# An antibody Fv against the acidic face of a BrnT family toxin

The starting design is an antibody Fv, a pair of heavy and light variable domains, modelled against a bacterial toxin of the BrnT family. Every structure and outcome described here is computed: a plausible prediction that no experiment has checked.

Target sequence: MELVFEWDPEKERENIEKHGVDFEAAERIFFDYCRMERYDDDSSEDEDRWQTMGEFDDVLFVVFTERGNAIRIISARIAEPFERRIYYGNSETHGWQRVNP

Starting design: VH: QVQLVQSGGGVVQPRRSLRLSCAASGFTFSGYAMHWVRQAPGKGLEWVAVILAATLTPYYADSVKGRFTVSRDNSKNTLYLQMNSLRAEDTSVYYCARKRSSDDPSGKGVDALDTWGQGTLVTVSS VL: QPVLTQPPSASGSPGQRVTISCSGSSSNIGSYGVNWYQQLPGTAPKLLIYSNNKRPSGVPDRFSGSKSGTSASLAISGLQSEDEAVYYCAARDKSSPPPTVFGGGTKLTVL

Predicted starting complex, target first:
Amino acid sequence: MELVFEWDPEKERENIEKHGVDFEAAERIFFDYCRMERYDDDSSEDEDRWQTMGEFDDVLFVVFTERGNAIRIISARIAEPFERRIYYGNSETHGWQRVNP
Amino acid sequence: QVQLVQSGGGVVQPRRSLRLSCAASGFTFSGYAMHWVRQAPGKGLEWVAVILAATLTPYYADSVKGRFTVSRDNSKNTLYLQMNSLRAEDTSVYYCARKRSSDDPSGKGVDALDTWGQGTLVTVSS
Amino acid sequence: QPVLTQPPSASGSPGQRVTISCSGSSSNIGSYGVNWYQQLPGTAPKLLIYSNNKRPSGVPDRFSGSKSGTSASLAISGLQSEDEAVYYCAARDKSSPPPTVFGGGTKLTVL
Repeated sequence: MELVFEWDPEKERENIEKHGVDFEAAERIFFDYCRMERYDDDSSEDEDRWQTMGEFDDVLFVVFTERGNAIRIISARIAEPFERRIYYGNSETHGWQRVNP
Repeated sequence: QVQLVQSGGGVVQPRRSLRLSCAASGFTFSGYAMHWVRQAPGKGLEWVAVILAATLTPYYADSVKGRFTVSRDNSKNTLYLQMNSLRAEDTSVYYCARKRSSDDPSGKGVDALDTWGQGTLVTVSS
Repeated sequence: QPVLTQPPSASGSPGQRVTISCSGSSSNIGSYGVNWYQQLPGTAPKLLIYSNNKRPSGVPDRFSGSKSGTSASLAISGLQSEDEAVYYCAARDKSSPPPTVFGGGTKLTVL
């Protein structure tokens, strides 16, 4: 199945300035077989948002939503050390789950 | 017209399995997250599972995690719920439901279930 | 135990206005929009109100919703006999994402 991506270019520019990560890199982690995902309790309001972690050079932490059948990327950054330990760990914790168990 | 038509219920003994189906028509099925919600006889509504539209990631209520599997076949416009290791407390009418679309750029109003199937009774009885 | 608390019953006479309350917490109604569902006897639920106060196409304007703090309210004005149903409030909850949590339901009787 082919994944469809979209994003606001102005949001990408702001994300590069703040985090040094472009959304094309963020797109690549969705093809990581080991990718993890969870619901974003902190940023969800009238729109469901999700957090995901996957590896592309480093482990990235990406916030996204779904718009129809498209993945809309909202923000991306390098995972923090605690998050990286969760990504490489063997157990699903803090609401994280592997998308390919 | 937007429609969800369910099938696959019945009476089954504990620890057995059952698969529910929910056939969609009148909308672009692949663009919608799909939910299962159940209602025990004489009781209220309980969320069971969702499968996302774009990533196909499933999420489950703790009460069914590890026993139930939600899946979809977009080529057949059909949502499934595979229920394994059934227990008496799983006895319910099971509804499939469509999550409201977030095509609005603001993303407002997307957590609601705007279309429901007719319901399928599952009775788990010794 | 439903996370959202509703009165188990409500009643009114034709033409009157009734309200149905829904009490939650900061983890649900205090953080997320509230939806309301109508379940007529023997039928599936139907979306009545979403995002606190918005009506889907086909829902009469005599149905209205509101939210204040951690509580929500459904109001039905001009009550009609066909409004006799069970009404559920629903919202997301931080402790159970991504699921919708439902109130226990309020059975409305039209006298």

Residues are numbered sequentially along each chain, not by an antibody scheme. The heavy chain's CDR-H2 lies on the target's strands. Heavy Leu52 rests against target Trp50 and Glu66, the backbone of heavy residues 53 to 55 hydrogen-bonds to target Glu66, and heavy Thr57 and Tyr59 hydrogen-bond to target Glu37. CDR-H3 and the light chain meet an acidic target loop running from Asp41 to Asp48, where heavy Lys99 and light Arg92 form salt bridges with the last of these residues.

Each mutant is made from the template, the best design so far, and compared with it.

## 1. Heavy Thr55 and Pro58

Changing heavy threonine 55 to aspartate and heavy proline 58 to isoleucine is predicted to be severely damaging. In the template, Thr55 lies against target Phe64 and Ile71, and the backbone of Pro58 hydrogen-bonds to target Gln97. The mutant has no reliable docking. Aspartate would bring negative charge to a greasy patch near target Glu66, while losing proline may loosen CDR-H2. Either could be responsible.

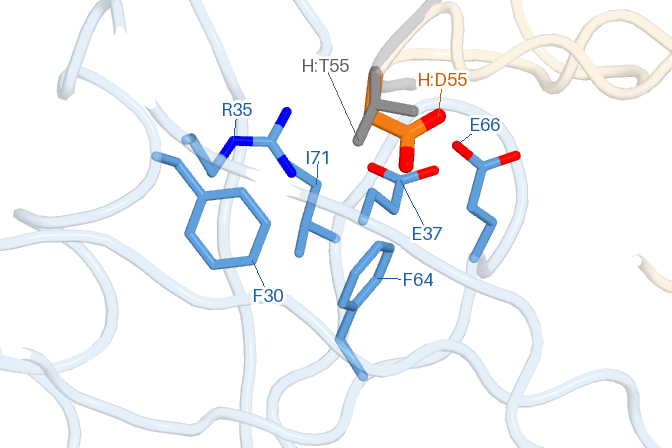
Heavy threonine 55 to aspartate, laid onto the template's pose near target Phe64, Glu66 and Ile71, with the old side chain gray, the new one orange and target residues blue. Throughout, dashed lines are the polar contacts of just the one model drawn; some don't hold up in repeat predictions, and the text doesn't count them.

## 2. Heavy Leu52 and Asp104

With heavy leucine 52 changed to phenylalanine and heavy aspartate 104 to tyrosine, the Fv is predicted to bind far worse. The model cannot place it with confidence. Leu52 fits against target Trp50 and Glu66, whereas Asp104, in CDR-H3, has no lasting contact. A rigid ring may suit the leucine's space poorly, although the tyrosine could also disturb its own loop.

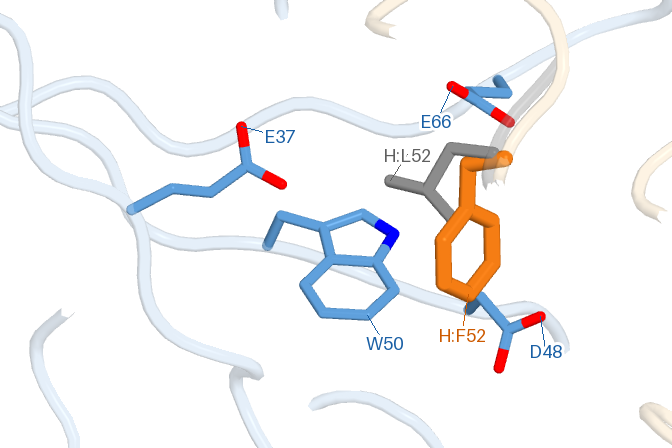
Heavy leucine 52 to phenylalanine, with target Glu37, Trp50 and Glu66.

## 3. Light Gly33

The single substitution of light glycine 33 to aspartate is disfavored by the calculation. This CDR-L1 glycine makes no persistent contact, but its replacement puts a carboxylate close to target Asp46, and light Lys94 loses its hold on target Asp41. Repulsion from the acidic loop is the likely cause.

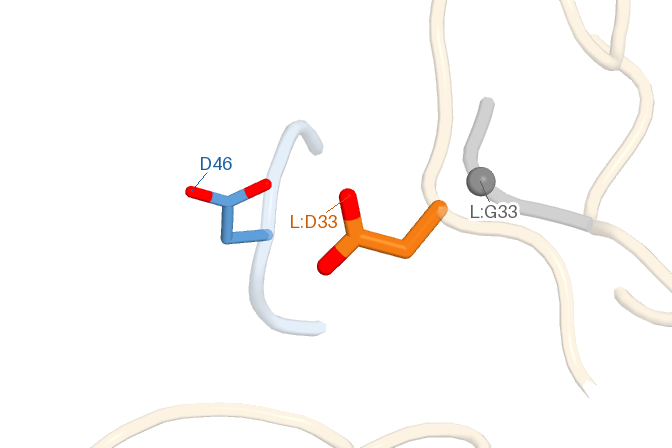
Light glycine 33 to aspartate, beside target Asp46.

## 4. Heavy Ser30 and light Arg92

Heavy serine 30 to arginine, together with light arginine 92 to tyrosine, is strongly disfavored, and no dependable pose remains. Ser30 only grazes target Asn69. Arg92, in CDR-L3, lies against target Tyr39, hydrogen-bonds to it and pairs with target Asp48. Tyrosine cannot supply that salt bridge, which makes it the likelier culprit, though the pair does not isolate it.

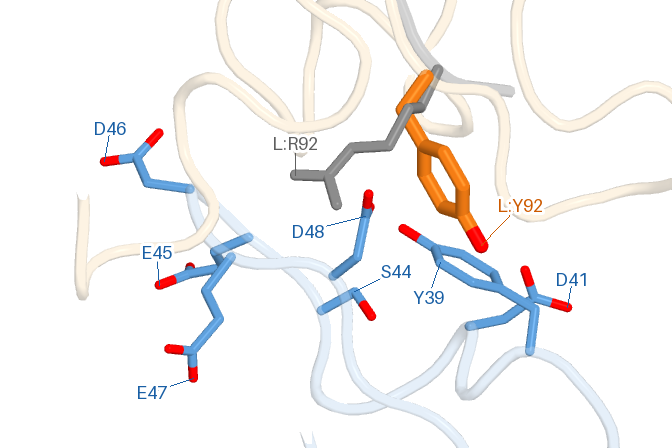
Light arginine 92 to tyrosine, laid onto the template's pose near target Tyr39 and Asp48.

## 5. Heavy Tyr59

Changing heavy tyrosine 59 to asparagine is predicted to make binding much worse. The tyrosine hydrogen-bonds to target Glu37 and nestles against that residue, Trp50 and Gln97. This one substitution leaves the model without a convincing complex. Asparagine can still donate hydrogen bonds, so the ring's reach and broad surface are probably what it lacks.

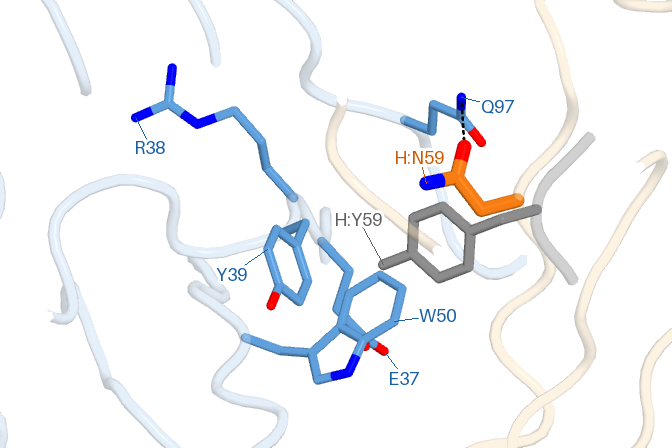
Heavy tyrosine 59 to asparagine, with target Glu37, Trp50 and Gln97.

## 6. Heavy Asp111 and light Tyr32

The mutant combining heavy aspartate 111 to asparagine with light tyrosine 32 to lysine is predicted to bind better, and becomes the template. Asp111 has no stable contact, whereas Asn111 forms a backbone-to-backbone hydrogen bond with target Asp46. Lys32 gives up the tyrosine's packing on target Ser44 and Glu45, but keeps its hydrogen bond to the backbone of target Asp41 and adds one to that of Ser44.

Light Arg92 also gains a salt bridge to target Asp41, while heavy Lys108 leaves target Asp46. Both substitutions make the Fv more positive, which plausibly suits the acidic loop, but their shares cannot be separated.

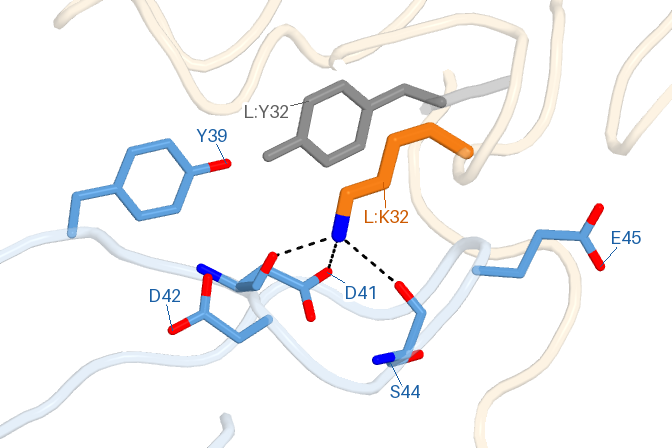
Light tyrosine 32 to lysine, with target Asp41, Ser44 and Glu45.

## 7. Heavy Ala54 and Thr55

Heavy alanine 54 to lysine with heavy threonine 55 to arginine is predicted to be highly damaging. Both original residues hydrogen-bond through their backbone to target Glu66, and Ala54 also touches target Asn69 and Ala70. The mutant finds no settled position. Despite the neighboring acid, long charged side chains may be hard to fit where CDR-H2 lies so close to the strands.

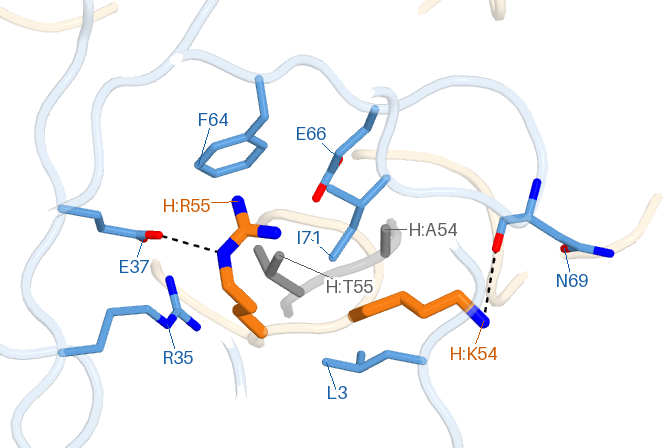
Heavy alanine 54 to lysine and threonine 55 to arginine, with target Phe64, Glu66, Asn69 and Ile71.

## 8. Light Pro97

Light proline 97 to threonine is predicted to be tolerated, with no clear gain, so the template stays. Both residues merely brush target Tyr39, although neighboring light Pro98 now rests on it. This CDR-L3 position appears peripheral.

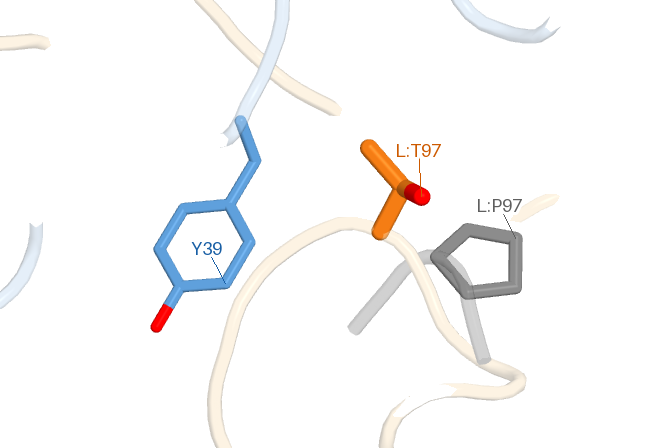
Light proline 97 to threonine, near target Tyr39.

## 9. Heavy Leu52 and light Lys32

The calculation heavily disfavors heavy leucine 52 to valine combined with light lysine 32 to leucine, and yields no trustworthy pose. The shorter valine may fall short of target Trp50, and leucine's side chain cannot hydrogen-bond to the backbone of target Asp41 and Ser44. Both larger and smaller replacements for Leu52 have now fared poorly, suggesting a size preference, but each comes with a second substitution.

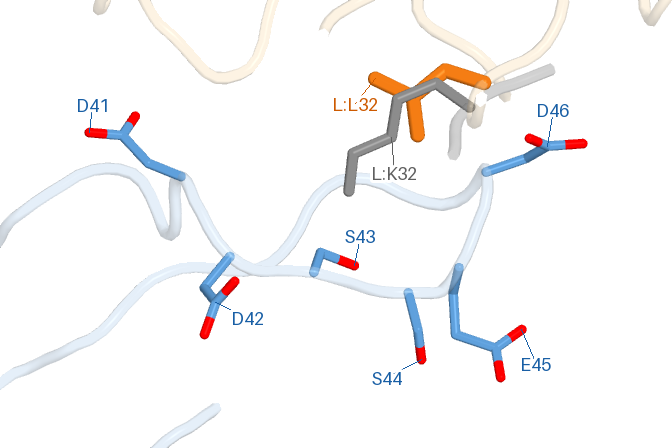
Light lysine 32 to leucine, with target Asp41, Ser44 and Glu45.

## 10. Heavy Lys99 and Gly109

Predicted binding is essentially unchanged by heavy lysine 99 to leucine and heavy glycine 109 to glutamate, and neither is kept. Leu99 loses the salt bridge to target Asp48. Gly109 only skims target Asp46, while Glu109 presses against the like-charged target Glu66. Light Arg92 also loses its bridge to target Asp41. New packing of heavy Lys108 on target Glu47 and Arg67 may compensate, but the contacts do not fully explain the tolerance.

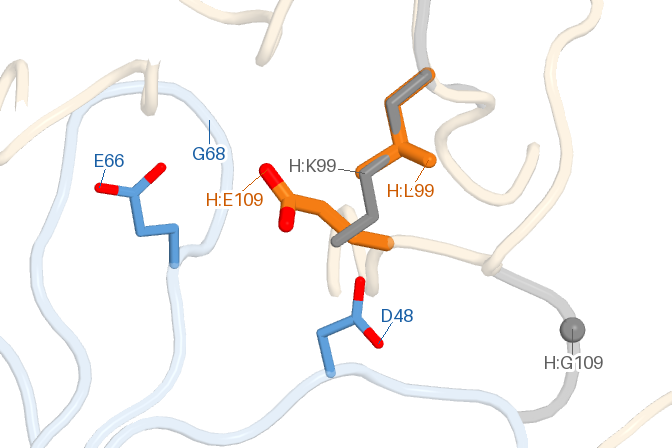
Heavy lysine 99 to leucine and glycine 109 to glutamate, with the template laid onto the mutant's pose near target Asp48 and Glu66.

## 11. Heavy Ala54 and light Ser95

Heavy alanine 54 to valine, paired with light serine 95 to glycine, is predicted to be advantageous, and both are carried forward. Val54 keeps the backbone hydrogen bond to target Glu66 and exchanges packing on target Ala70 for Ile71, a natural partner for a small branched hydrocarbon. Where Ser95 has no regular contact, the backbone of Gly95 hydrogen-bonds to target Asp41, perhaps because glycine lets CDR-L3 bend more freely.

Heavy Ser30 and Gly31 gain hydrogen bonds to target Asn69, and heavy Thr57 meets target Gln97, although light Arg92 no longer pairs with target Asp41. The credit belongs to the substitutions jointly.

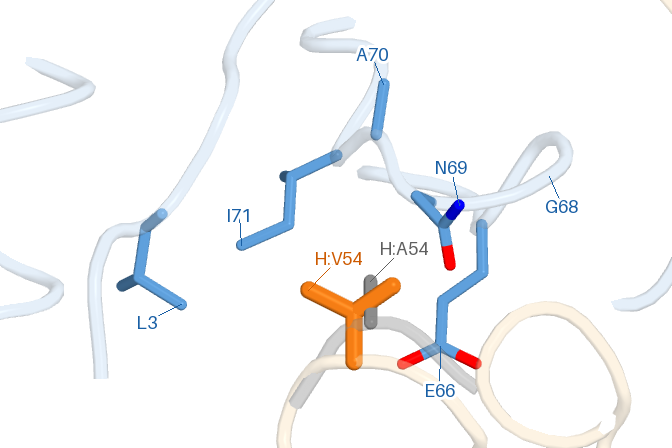
Heavy alanine 54 to valine, with target Glu66, Asn69, Ala70 and Ile71.

## 12. Heavy Thr55 and Asn111

A mutant with heavy threonine 55 to tyrosine and heavy asparagine 111 to valine is predicted to bind much worse. Its placement becomes uncertain. In the template, Thr55 hydrogen-bonds to target Glu37 and Glu66 and touches target Phe64, while Asn111 holds the backbone of target Asp46. Acidic, basic and aromatic replacements at heavy 55 have all accompanied large losses, consistent with a need for something small and neutral, though none is tested alone.

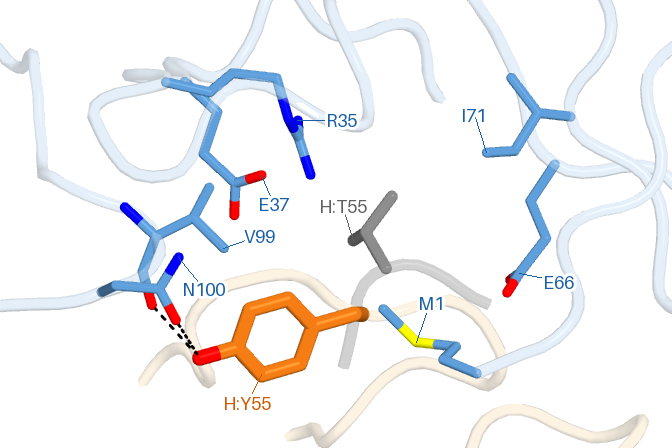
Heavy threonine 55 to tyrosine, with target Glu37, Glu66 and Ile71.

## 13. Light Ser51 and Gly95

Light serine 51 to isoleucine with light glycine 95 to threonine is predicted to bind worse. Isoleucine removes the CDR-L2 serine's hydrogen bond to target Asp46, and Thr95 loses the backbone bond to target Asp41. Heavy Val110 takes over the backbone bond to target Asp46 from heavy Asn111, and heavy Lys108 leaves target Glu47. The weakened polar grip on the acidic loop probably accounts for the decline.

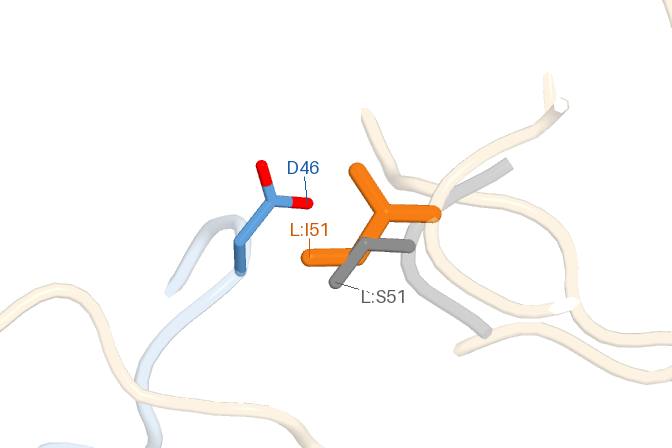
Light serine 51 to isoleucine, beside target Asp46.

## 14. Heavy Thr57 and Gly107

Changing heavy threonine 57 to glycine and heavy glycine 107 to phenylalanine is predicted to do major damage. Gly57 loses the threonine's hydrogen bond to target Glu37 and its packing there and on target Gln97. Phe107 loses the glycine's backbone bond to target Arg67.

Although heavy Leu56 gains contact with target Glu37, heavy Leu52, Val54 and Pro58 lose contacts with target Glu66, Asn69 and Gln97, respectively. The seating of CDR-H2 as a whole appears to suffer.

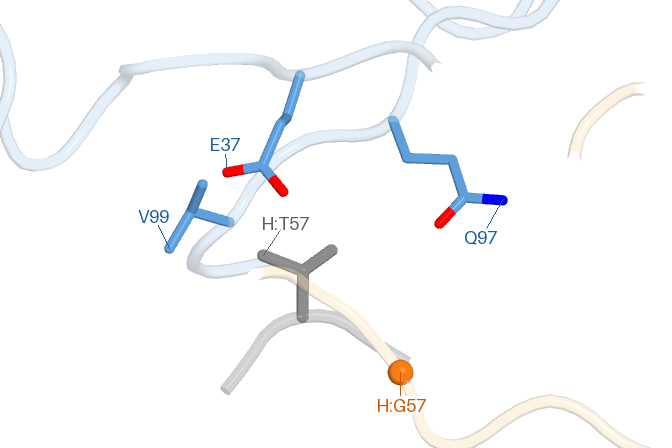
Heavy threonine 57 to glycine, with target Glu37 and Gln97.

## 15. Heavy Val110

Heavy valine 110 to glycine is favored by the calculation and enters the template. Neither residue does more than graze target Asp46. The difference appears next door, where heavy Asn111 now uses its side chain instead of its backbone to hydrogen-bond to the backbone of target Asp46. Glycine may give CDR-H3 the freedom to settle better, although this small change in contacts is only a partial explanation.

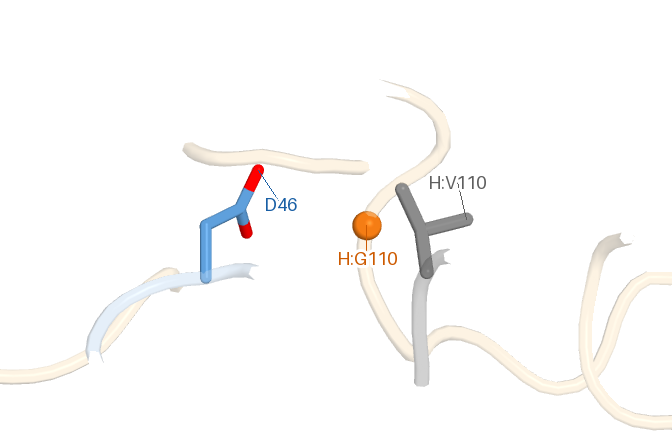
Heavy valine 110 to glycine, near target Asp46.

## 16. Heavy Gly110 and light Gly95

Heavy glycine 110 to lysine together with light glycine 95 to tyrosine is sharply disfavored. Lys110 forms a salt bridge with target Glu47 but also approaches the like-charged target Arg67, and heavy Lys99 pairs with target Asp48. Meanwhile, Tyr95 loses the bond to target Asp41, and light Gly33 loses a backbone bond to target Glu45. The added salt bridges apparently cannot offset the repulsion, the lost backbone bonds, or both.

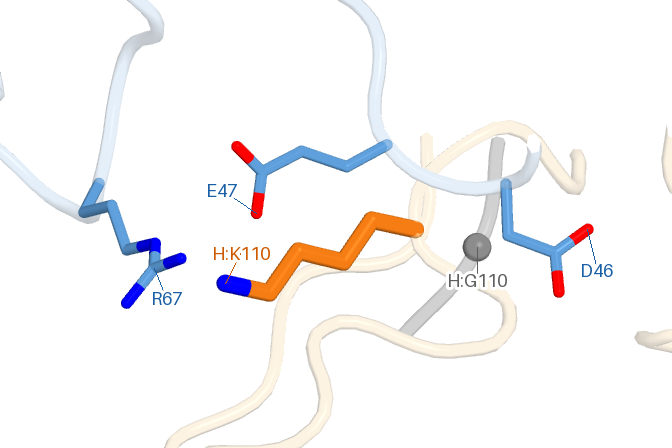
Heavy glycine 110 to lysine, with target Asp46, Glu47 and Arg67.

## 17. Heavy Gly31 and light Pro97

Heavy glycine 31 to asparagine and light proline 97 to glycine are predicted to be about neutral, and the template is retained. Asn31, in CDR-H1, trades a backbone hydrogen bond to target Asn69 for packing on target Gly68, and heavy Ser30 also lets go of target Asn69. Light 97 has no sustained contact before or after. These edges of the interface seem adaptable.

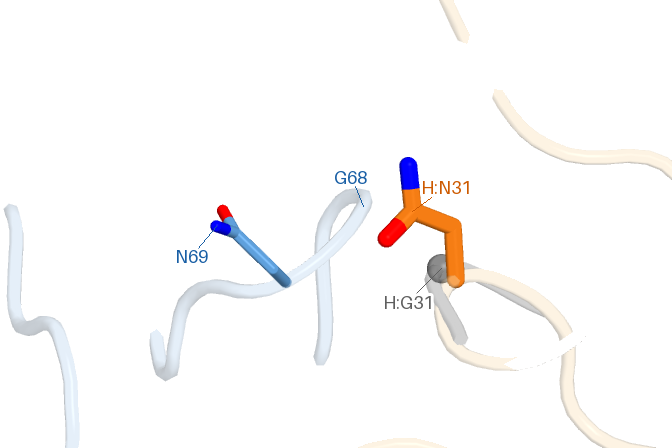
Heavy glycine 31 to asparagine, with target Gly68 and Asn69.

## What this target wants from a binder

The best design is mutant 15, which has a confidently modelled interface and is predicted to bind far better than the start. It carries Val54, Gly110 and Asn111 in the heavy chain, and Lys32 and Gly95 in the light chain.

Final design: VH: QVQLVQSGGGVVQPRRSLRLSCAASGFTFSGYAMHWVRQAPGKGLEWVAVILAVTLTPYYADSVKGRFTVSRDNSKNTLYLQMNSLRAEDTSVYYCARKRSSDDPSGKGGNALDTWGQGTLVTVSS VL: QPVLTQPPSASGSPGQRVTISCSGSSSNIGSKGVNWYQQLPGTAPKLLIYSNNKRPSGVPDRFSGSKSGTSASLAISGLQSEDEAVYYCAARDKGSPPPTVFGGGTKLTVL

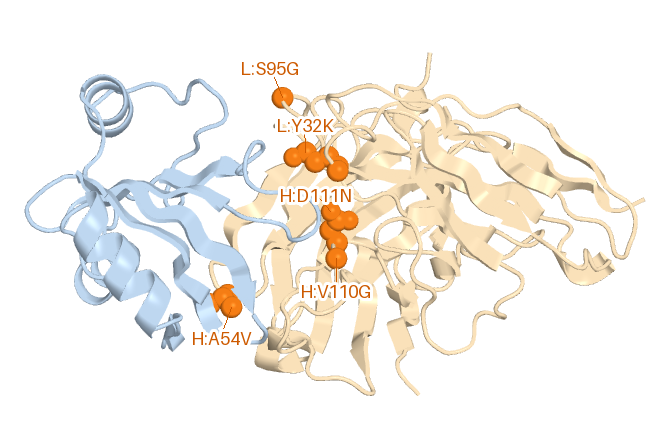
The whole final complex, with the target pale blue, the binder pale orange and the side chains that differ from the start as orange spheres.

On the target's strands, the predictions favor a closely fitted CDR-H2. Heavy 52 suits a medium aliphatic side chain against target Trp50, and heavy 54 a small hydrophobic one against target Ile71. Threonines at heavy 55 and 57 and the tyrosine at heavy 59 offer hydroxyls to target Glu37, while the loop's backbone engages target Glu66. Of these positions, only heavy 59 is tested alone.

At the acidic loop, the predictions favor hydrogen-bond donors and well-placed positive charge: light Lys32 at the backbone of target Asp41 and Ser44, light Arg92 at target Asp48, and light Ser51 and heavy Asn111 at target Asp46. Glycine is preferred at heavy 110 and probably at light 95, the one position where no other residue tried reaches target Asp41 as glycine does. Light 97 and heavy 31 appear permissive.

The predictions argue against an acid at light 33, bulky or charged residues at heavy 54 and 55, and the removal of side chains that hydrogen-bond to target Glu37 or Asp46. Even on this acidic target, added positive charge appears useful only where it fits without disturbing the backbone contacts around it.